# Mutations in a minibinder against a transcriptional regulator

A lone glutamate, the only acidic residue of the site, sat between two arginines along a helix of the target, a transcriptional regulator. Leucines, alanines and a valine made up much of the surrounding surface, and a short loop followed the helix.

Target sequence: MTIHTYTDLPLVDRAAFELACARHGFAPMQFDIRGEADPNDPEHGDMLIVRRGAWAQAYRIDARGQWLRQFEVDLNGRFFRQAPHA

Starting minibinder, 93 residues: SNPFVAVAQSLIGIAKEILENKDKVPKSEIRAIIRISLEIVERFADRGIAKSDLFELLSLLEQLVEVVAPSGGPDIPEFRRRVESGRELVRNL

This is the structural model for those sequences.
């Protein structure tokens, strides 16, 4: 299964993404999600590129749900925050 | 805007899509979506989500529980209890 856009994700992954955003105070619409196929390494599956503004993170989606654990770490660890601390 | 409103509306859309295609969605995925949606209601109902959206989501969740109920399991009574508790929570907002 090739993932090109958010709507290509399994419904469970989409719902879990929505919940992760809510838990950490982010609107899901703030994120741009794309799949990137790697033709040179098809055994590892697609990469999922999740962008919010200037921040972009790549996740491997070869195991369902595992990327969401890492995504939640990034949400909690402030990776996707853009505003400087005053 | 309000991320909790956006999440609730997205979950309503997801639940409707599942109900329109229930034979094509694995029961394990439906169960997971029920759990996620119940967490939104239980933890975030007071964060500015419209009551009408929360009741709509709960009504859709009740329907999803009926889709998975024939397969049985210990989580079915739990889901029913949580839907009913969620309705009471929202009614008292």
């Amino acid at each position: 299964m090739t993932i090109h856009t958010y709507t290509d994700l399994p419904l469970v992954d989409r719902a879990a993404f929505e919940l992760a955003c809510a838990r950490h105070g982010f609107a899901p619409m703030q994120f741009d999600i794309r799949g990137e196929a790697d033709p040179n390494d098809p055994e590892h599956g697609d990469m999922l590129i999740v962008r919010r503004g200037a921040w972009a993170q790549a996740y491997r989606i070869d195991a369902r749900g595992q990327w969401l654990r890492q995504f939640e770490v990034d949400l909690n660890g402030r990776f996707f925050r853009q505003a400087p601390h005053a | 805007s309000n991320p909790f409103v956006a999440v609730a509306q997205s979950l309503i859309g997801i639940a409707k899509e599942i109900l329109e295609n229930k034979d094509k969605v694995p029961k394990s995925e439906i169960r997971a979506i029920i759990r996620i949606s119940l967490e939104i209601v239980e933890r975030f109902a007071d964060r500015g989500i419209a009551k009408s959206d929360l009741f709509e989501l709960l009504s859709l969740l009740e329907q999803l529980v009926e889709v998975v109920a024939p397969s049985g399991g210990p989580d079915i009574p739990e889901f029913r209890r949580r839907v009913e508790s969620g309705r009471e929570l929202v009614r008292n907002l």

Every structure and every effect on binding described here was predicted by computation rather than measured.

## Candidate 1: E29→D

Computed binding went up with E29→D, in the binder's second helix. The starting design could not be placed reliably on the target, whereas this candidate could, with binder D29 resting against target V12. Aspartate keeps the negative charge but is one methylene shorter, which may have suited a tight space. The mutation was carried forward.

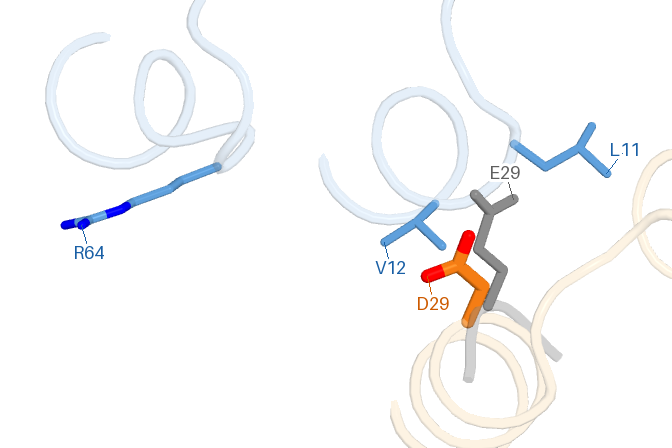
E29→D, with the old side chain in gray, the new one in orange, and target L11, V12 and R64 in blue. Each close-up shows one of several predicted models, with close polar atoms joined by dashes; the description keeps to bonds found in a majority of the models.

## Candidate 2: I14→L

With I14→L in the first helix, the binder was predicted to bind more weakly than the best design so far. Binder I14 had lain against target L11 and A15, and with leucine the placement of the binder became uncertain. The two side chains are equal in size but branch at different carbons, so this hydrophobic patch probably selected for shape. I14 stayed.

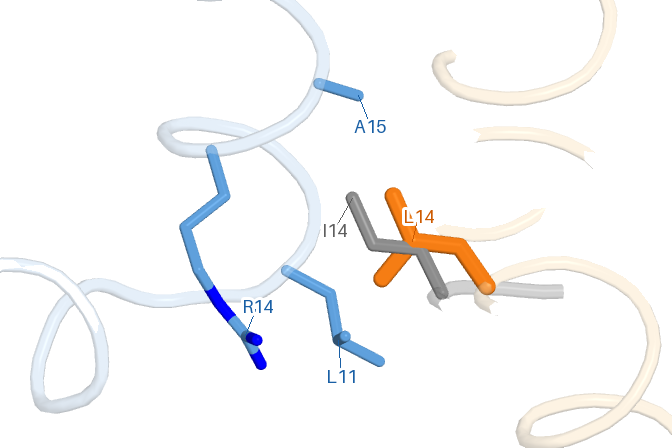
I14→L, shown with target L11, R14 and A15.

## Candidate 3: S1→F

The calculation disfavored S1→F. Binder S1, in the loop at the start of the chain, had only grazed target M29, and the phenylalanine variant gave no dependable model of the complex. So marginal a contact did not explain the loss. Serine was retained.

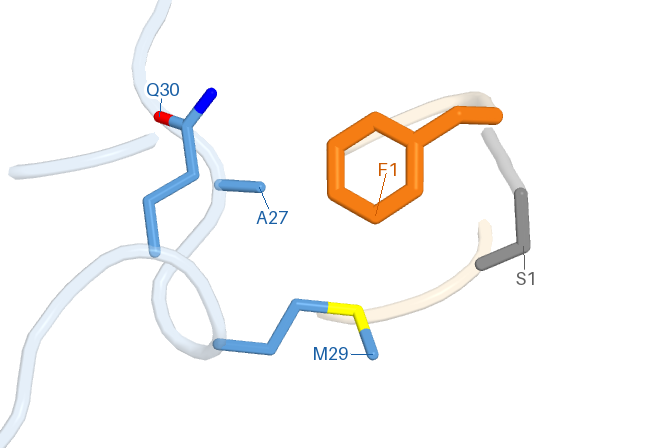
S1→F, shown with target A27, M29 and Q30.

## Candidate 4: R43→P + F44→R

The pair R43→P + F44→R, in the second helix, was expected to hurt binding. Binder R43 had been near the similarly charged target R23, and binder F44 had leaned on target A22. Neither replacement kept a consistent contact with the target, and binder P3 shifted from target A27 to A22.

Any relief of charge repulsion was apparently outweighed. Proline can disrupt a helix, and arginine at 44 gave up an aromatic contact, but their shares of the loss could not be separated. Neither mutation was kept.

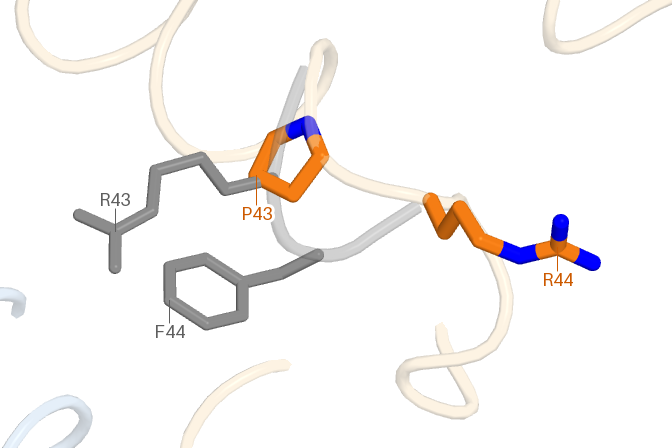
R43→P + F44→R, with the old binder laid onto the new pose and no target residue near enough to be drawn.

## Candidate 5: E39→A

Computed binding went down sharply with E39→A. On the second helix, binder E39 had run alongside target L19 and formed a salt bridge with target R23. With alanine, no reliable arrangement of the two proteins emerged. A methyl group offers neither the reach nor the charge of glutamate, and losing both probably cost the binder an anchor. E39 remained.

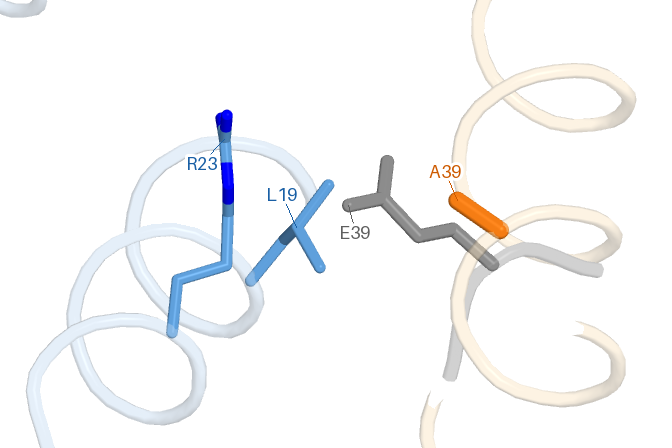
E39→A, shown with target L19 and R23.

## Candidate 6: D29→W

D29→W was far inferior by the score to the best design so far. Binder D29 had touched target V12, while the tryptophan variant could not be positioned with confidence. A hydrophobic ring might seem a natural partner for valine, but the indole may have been too bulky here, and it also removed the charge. Aspartate stayed.

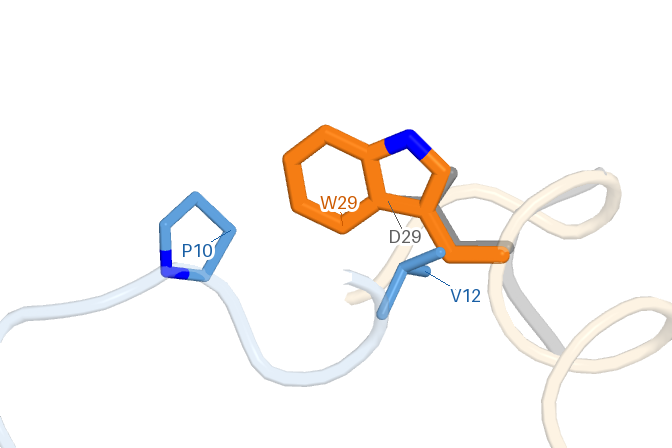
D29→W, with the variant laid onto the earlier design's pose, beside target P10 and V12.

## Candidate 7: F4→H

The candidate carrying F4→H was predicted to bind more tightly. Binder F4, early in the first helix, had rested on target A22. Histidine preserved that contact and added a hydrogen bond to the backbone of the same residue. Backbone carbonyls are often exposed near the end of a helix, so a ring with a polar group plausibly suited this spot. H4 joined D29 in the best design so far.

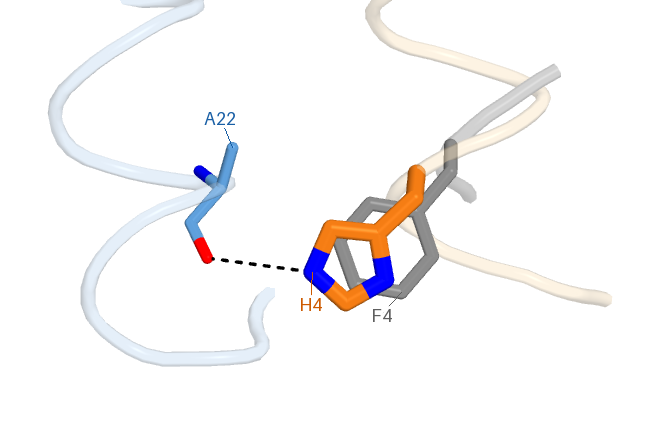
F4→H, shown with target A22.

## Candidate 8: I40→F

I40→F was strongly favored by the calculation. In the second helix, binder I40 had contacted target L19, whereas phenylalanine met target A22, a turn farther along the target helix. Alanine's small side chain leaves a shallow hollow on a helix surface, and the longer, flat ring may have covered it well. F40 was carried forward.

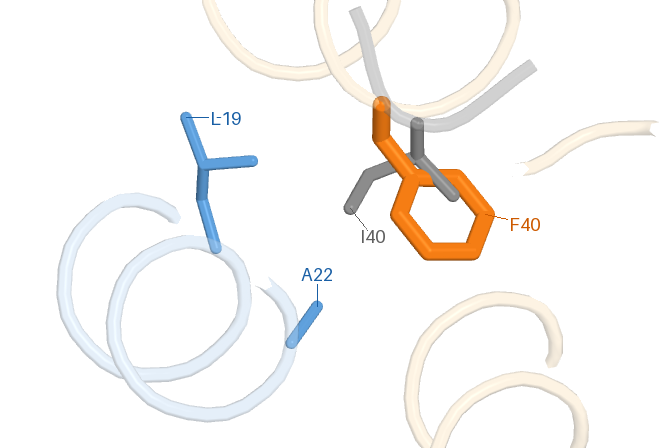
I40→F, shown with target L19 and A22.

## Candidate 9: L11→I

Computed binding was essentially unchanged by L11→I in the binder's first helix. Binder L11 had sat against target A15, and isoleucine sat against target E18 instead. One contact seemed to substitute for the other, suggesting more freedom of shape than at binder position 14. The binder kept its leucine.

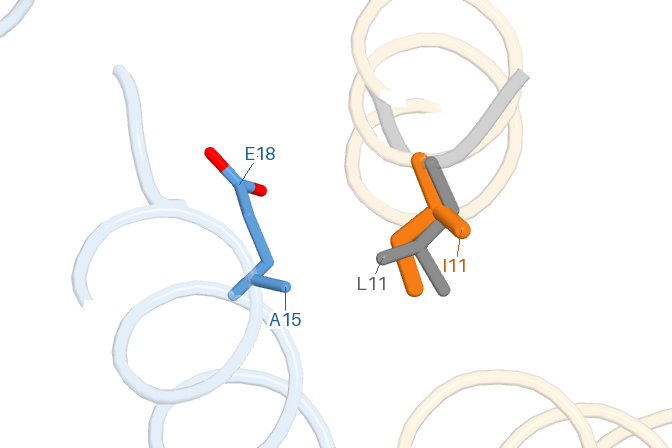
Binder L11→I, shown with target A15 and E18.

## Candidate 10: I33→V

I33→V was expected neither to help nor to hurt. Binder I33, on the second helix, had reached target L11, V12 and A15, while the shorter valine reached only V12. The contacts made by isoleucine's extra carbon apparently added little. I33 was left in place.

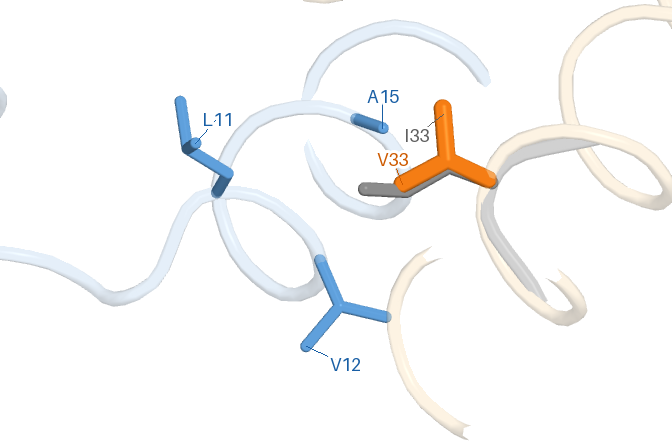
I33→V, shown with target L11, V12 and A15.

## Candidate 11: D29→F

With D29→F, the binder was predicted to bind much more weakly. The contact between binder D29 and target V12 gave way to a complex with no trustworthy geometry. Glutamate, tryptophan and phenylalanine had now all ranked below aspartate. Since glutamate shares its charge, a limit on size was the simplest inference covering all three. D29 was retained.

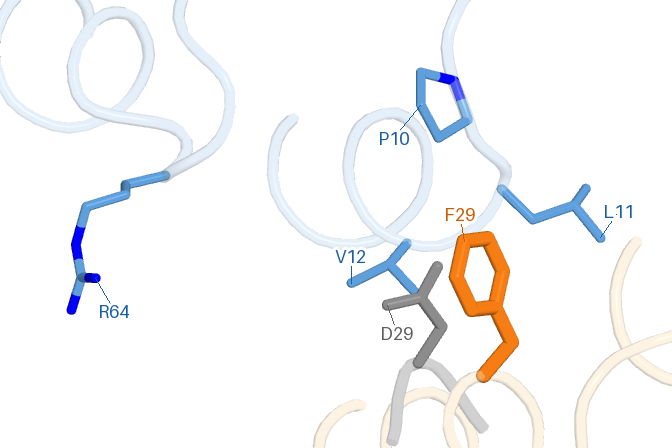
D29→F, shown with target P10, L11, V12 and R64.

## Candidate 12: H4→Y

By the score, H4→Y was about level with the best design so far. Tyrosine stayed against target A22 but lacked the backbone hydrogen bond that binder H4 had made. That bond was therefore probably not essential, at least with F40 present, and the larger ring may have compensated for it. Histidine was kept.

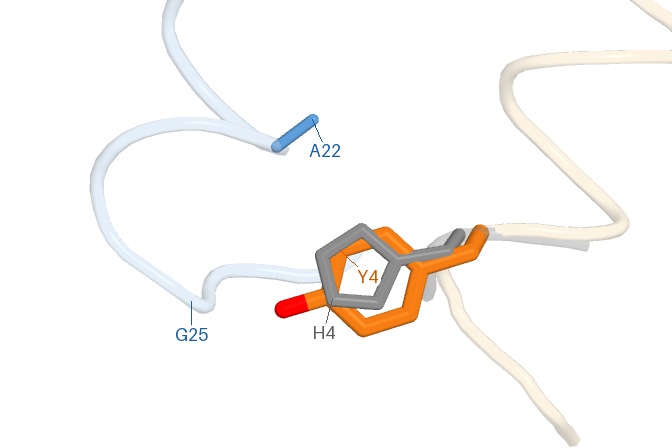
H4→Y, shown with target A22 and G25.

## Candidate 13: S10→N + I18→V

Computed binding went up with S10→N + I18→V, both in the first helix. Like the serine before it, binder N10 touched target E18 and hydrogen-bonded to it. Binder V18 settled against target L11, which I18 had only brushed, and binder L11 gained a contact with target E18.

A smaller residue making closer contact suggested that the helix had seated itself more snugly, although the asparagine amide may also have met the glutamate at a better distance. Neither mutation was tested alone, and both were carried forward.

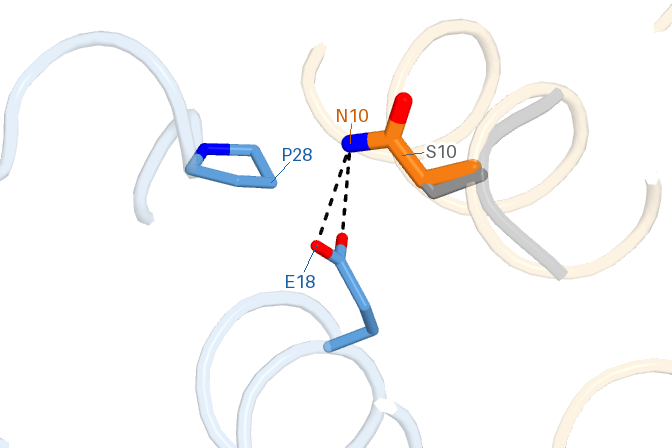
S10→N, shown with target E18 and P28.

## Candidate 14: F44→H

The calculation was indifferent to F44→H. Binder F44 had lain against target A22 and R23, and histidine kept only the A22 contact. Binder R43 also ceased to be near the like charge of target R23, so reduced repulsion may have offset reduced packing. F44 stayed.

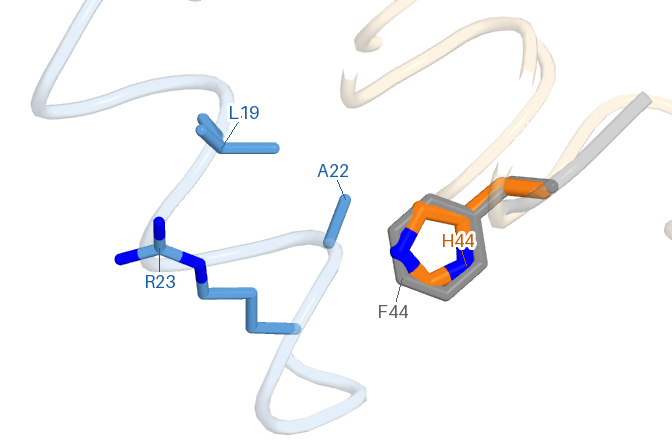
F44→H, shown with target L19, A22 and R23.

## Candidate 15: N10→Q + I14→A

N10→Q + I14→A was expected to hurt binding badly. Binder Q10 still touched target E18, but its hydrogen bond went to target Y6 instead. Binder I14 had covered target L11, R14 and A15, whereas alanine scarcely reached target L11. Farther along the interface, binder P3 lost target G25, and binder H4 lost both its packing and its hydrogen bond at target A22.

The first helix seemed to have loosened well beyond the mutated positions. The gap left by alanine, the longer amide or both could have been responsible, and neither mutation was adopted.

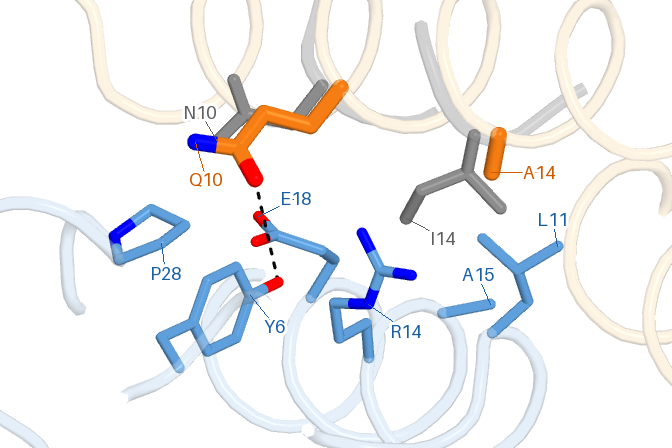
N10→Q + I14→A, shown with target Y6, L11, R14, A15, E18 and P28.

## Candidate 16: I33→V

Repeated on the design carrying N10 and V18, I33→V again left computed binding about where it was. Here binder I33 had touched target L11 and V12, and valine held only V12. Either branched hydrophobic residue appeared adequate, and isoleucine was retained.

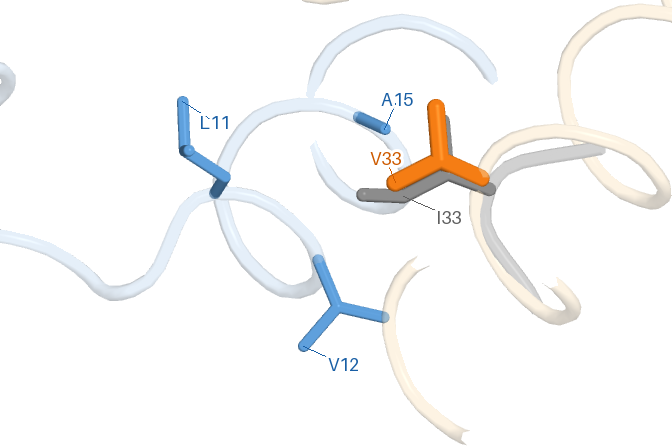
I33→V, drawn beside target L11, V12 and A15.

## E29→D + F4→H + I40→F + S10→N + I18→V

The best design overall combined these five mutations. It had a confidently modelled interface and was predicted to bind far more tightly than the start.

Final sequence: SNPHVAVAQNLIGIAKEVLENKDKVPKSDIRAIIRISLEFVERFADRGIAKSDLFELLSLLEQLVEVVAPSGGPDIPEFRRRVESGRELVRNL

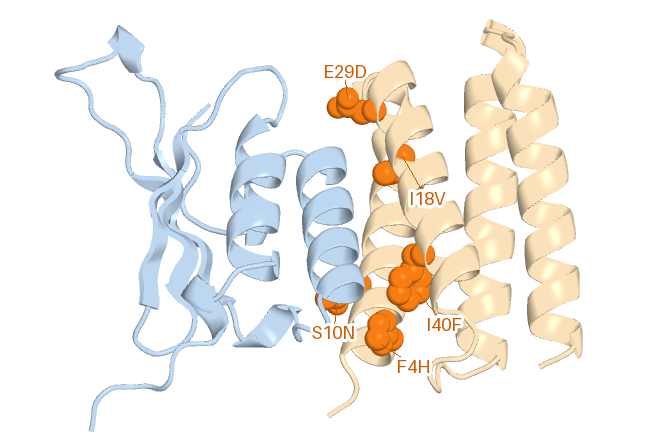
The whole final complex, with the target in pale blue, the binder in pale orange, and side chains that differ from the start as orange spheres.

## What the predictions favored

The predictions favored two binder helices covering the target's hydrophobic strip of L11, V12, A15, L19 and A22, with polar partners for the charges alongside. The first helix did best with a polar aromatic residue, histidine or tyrosine, at position 4 by target A22, and with isoleucine at 14 over target L11 and A15. Asparagine at 10, bonded to target E18, and valine at 18 were favored as a pair, while position 11 accepted leucine or isoleucine. Binder P3 and V7 added packing and binder E17 formed a salt bridge with target R14, though none of these was varied.

On the second helix, the calculation preferred a short aspartate at 29 beside target V12, glutamate at 39 to pair with target R23, and phenylalanine at 40 over target A22. Position 33 accepted isoleucine or valine, and position 44 phenylalanine or histidine. Binder I36, also unvaried, covered target A15, A16 and L19.

By these predictions, the changes to avoid were larger side chains at binder position 29, alanine at 39, leucine at 14 and phenylalanine at 1. Also disfavored, though tested only as pairs, were glutamine at 10 with alanine at 14, and proline at 43 with arginine at 44.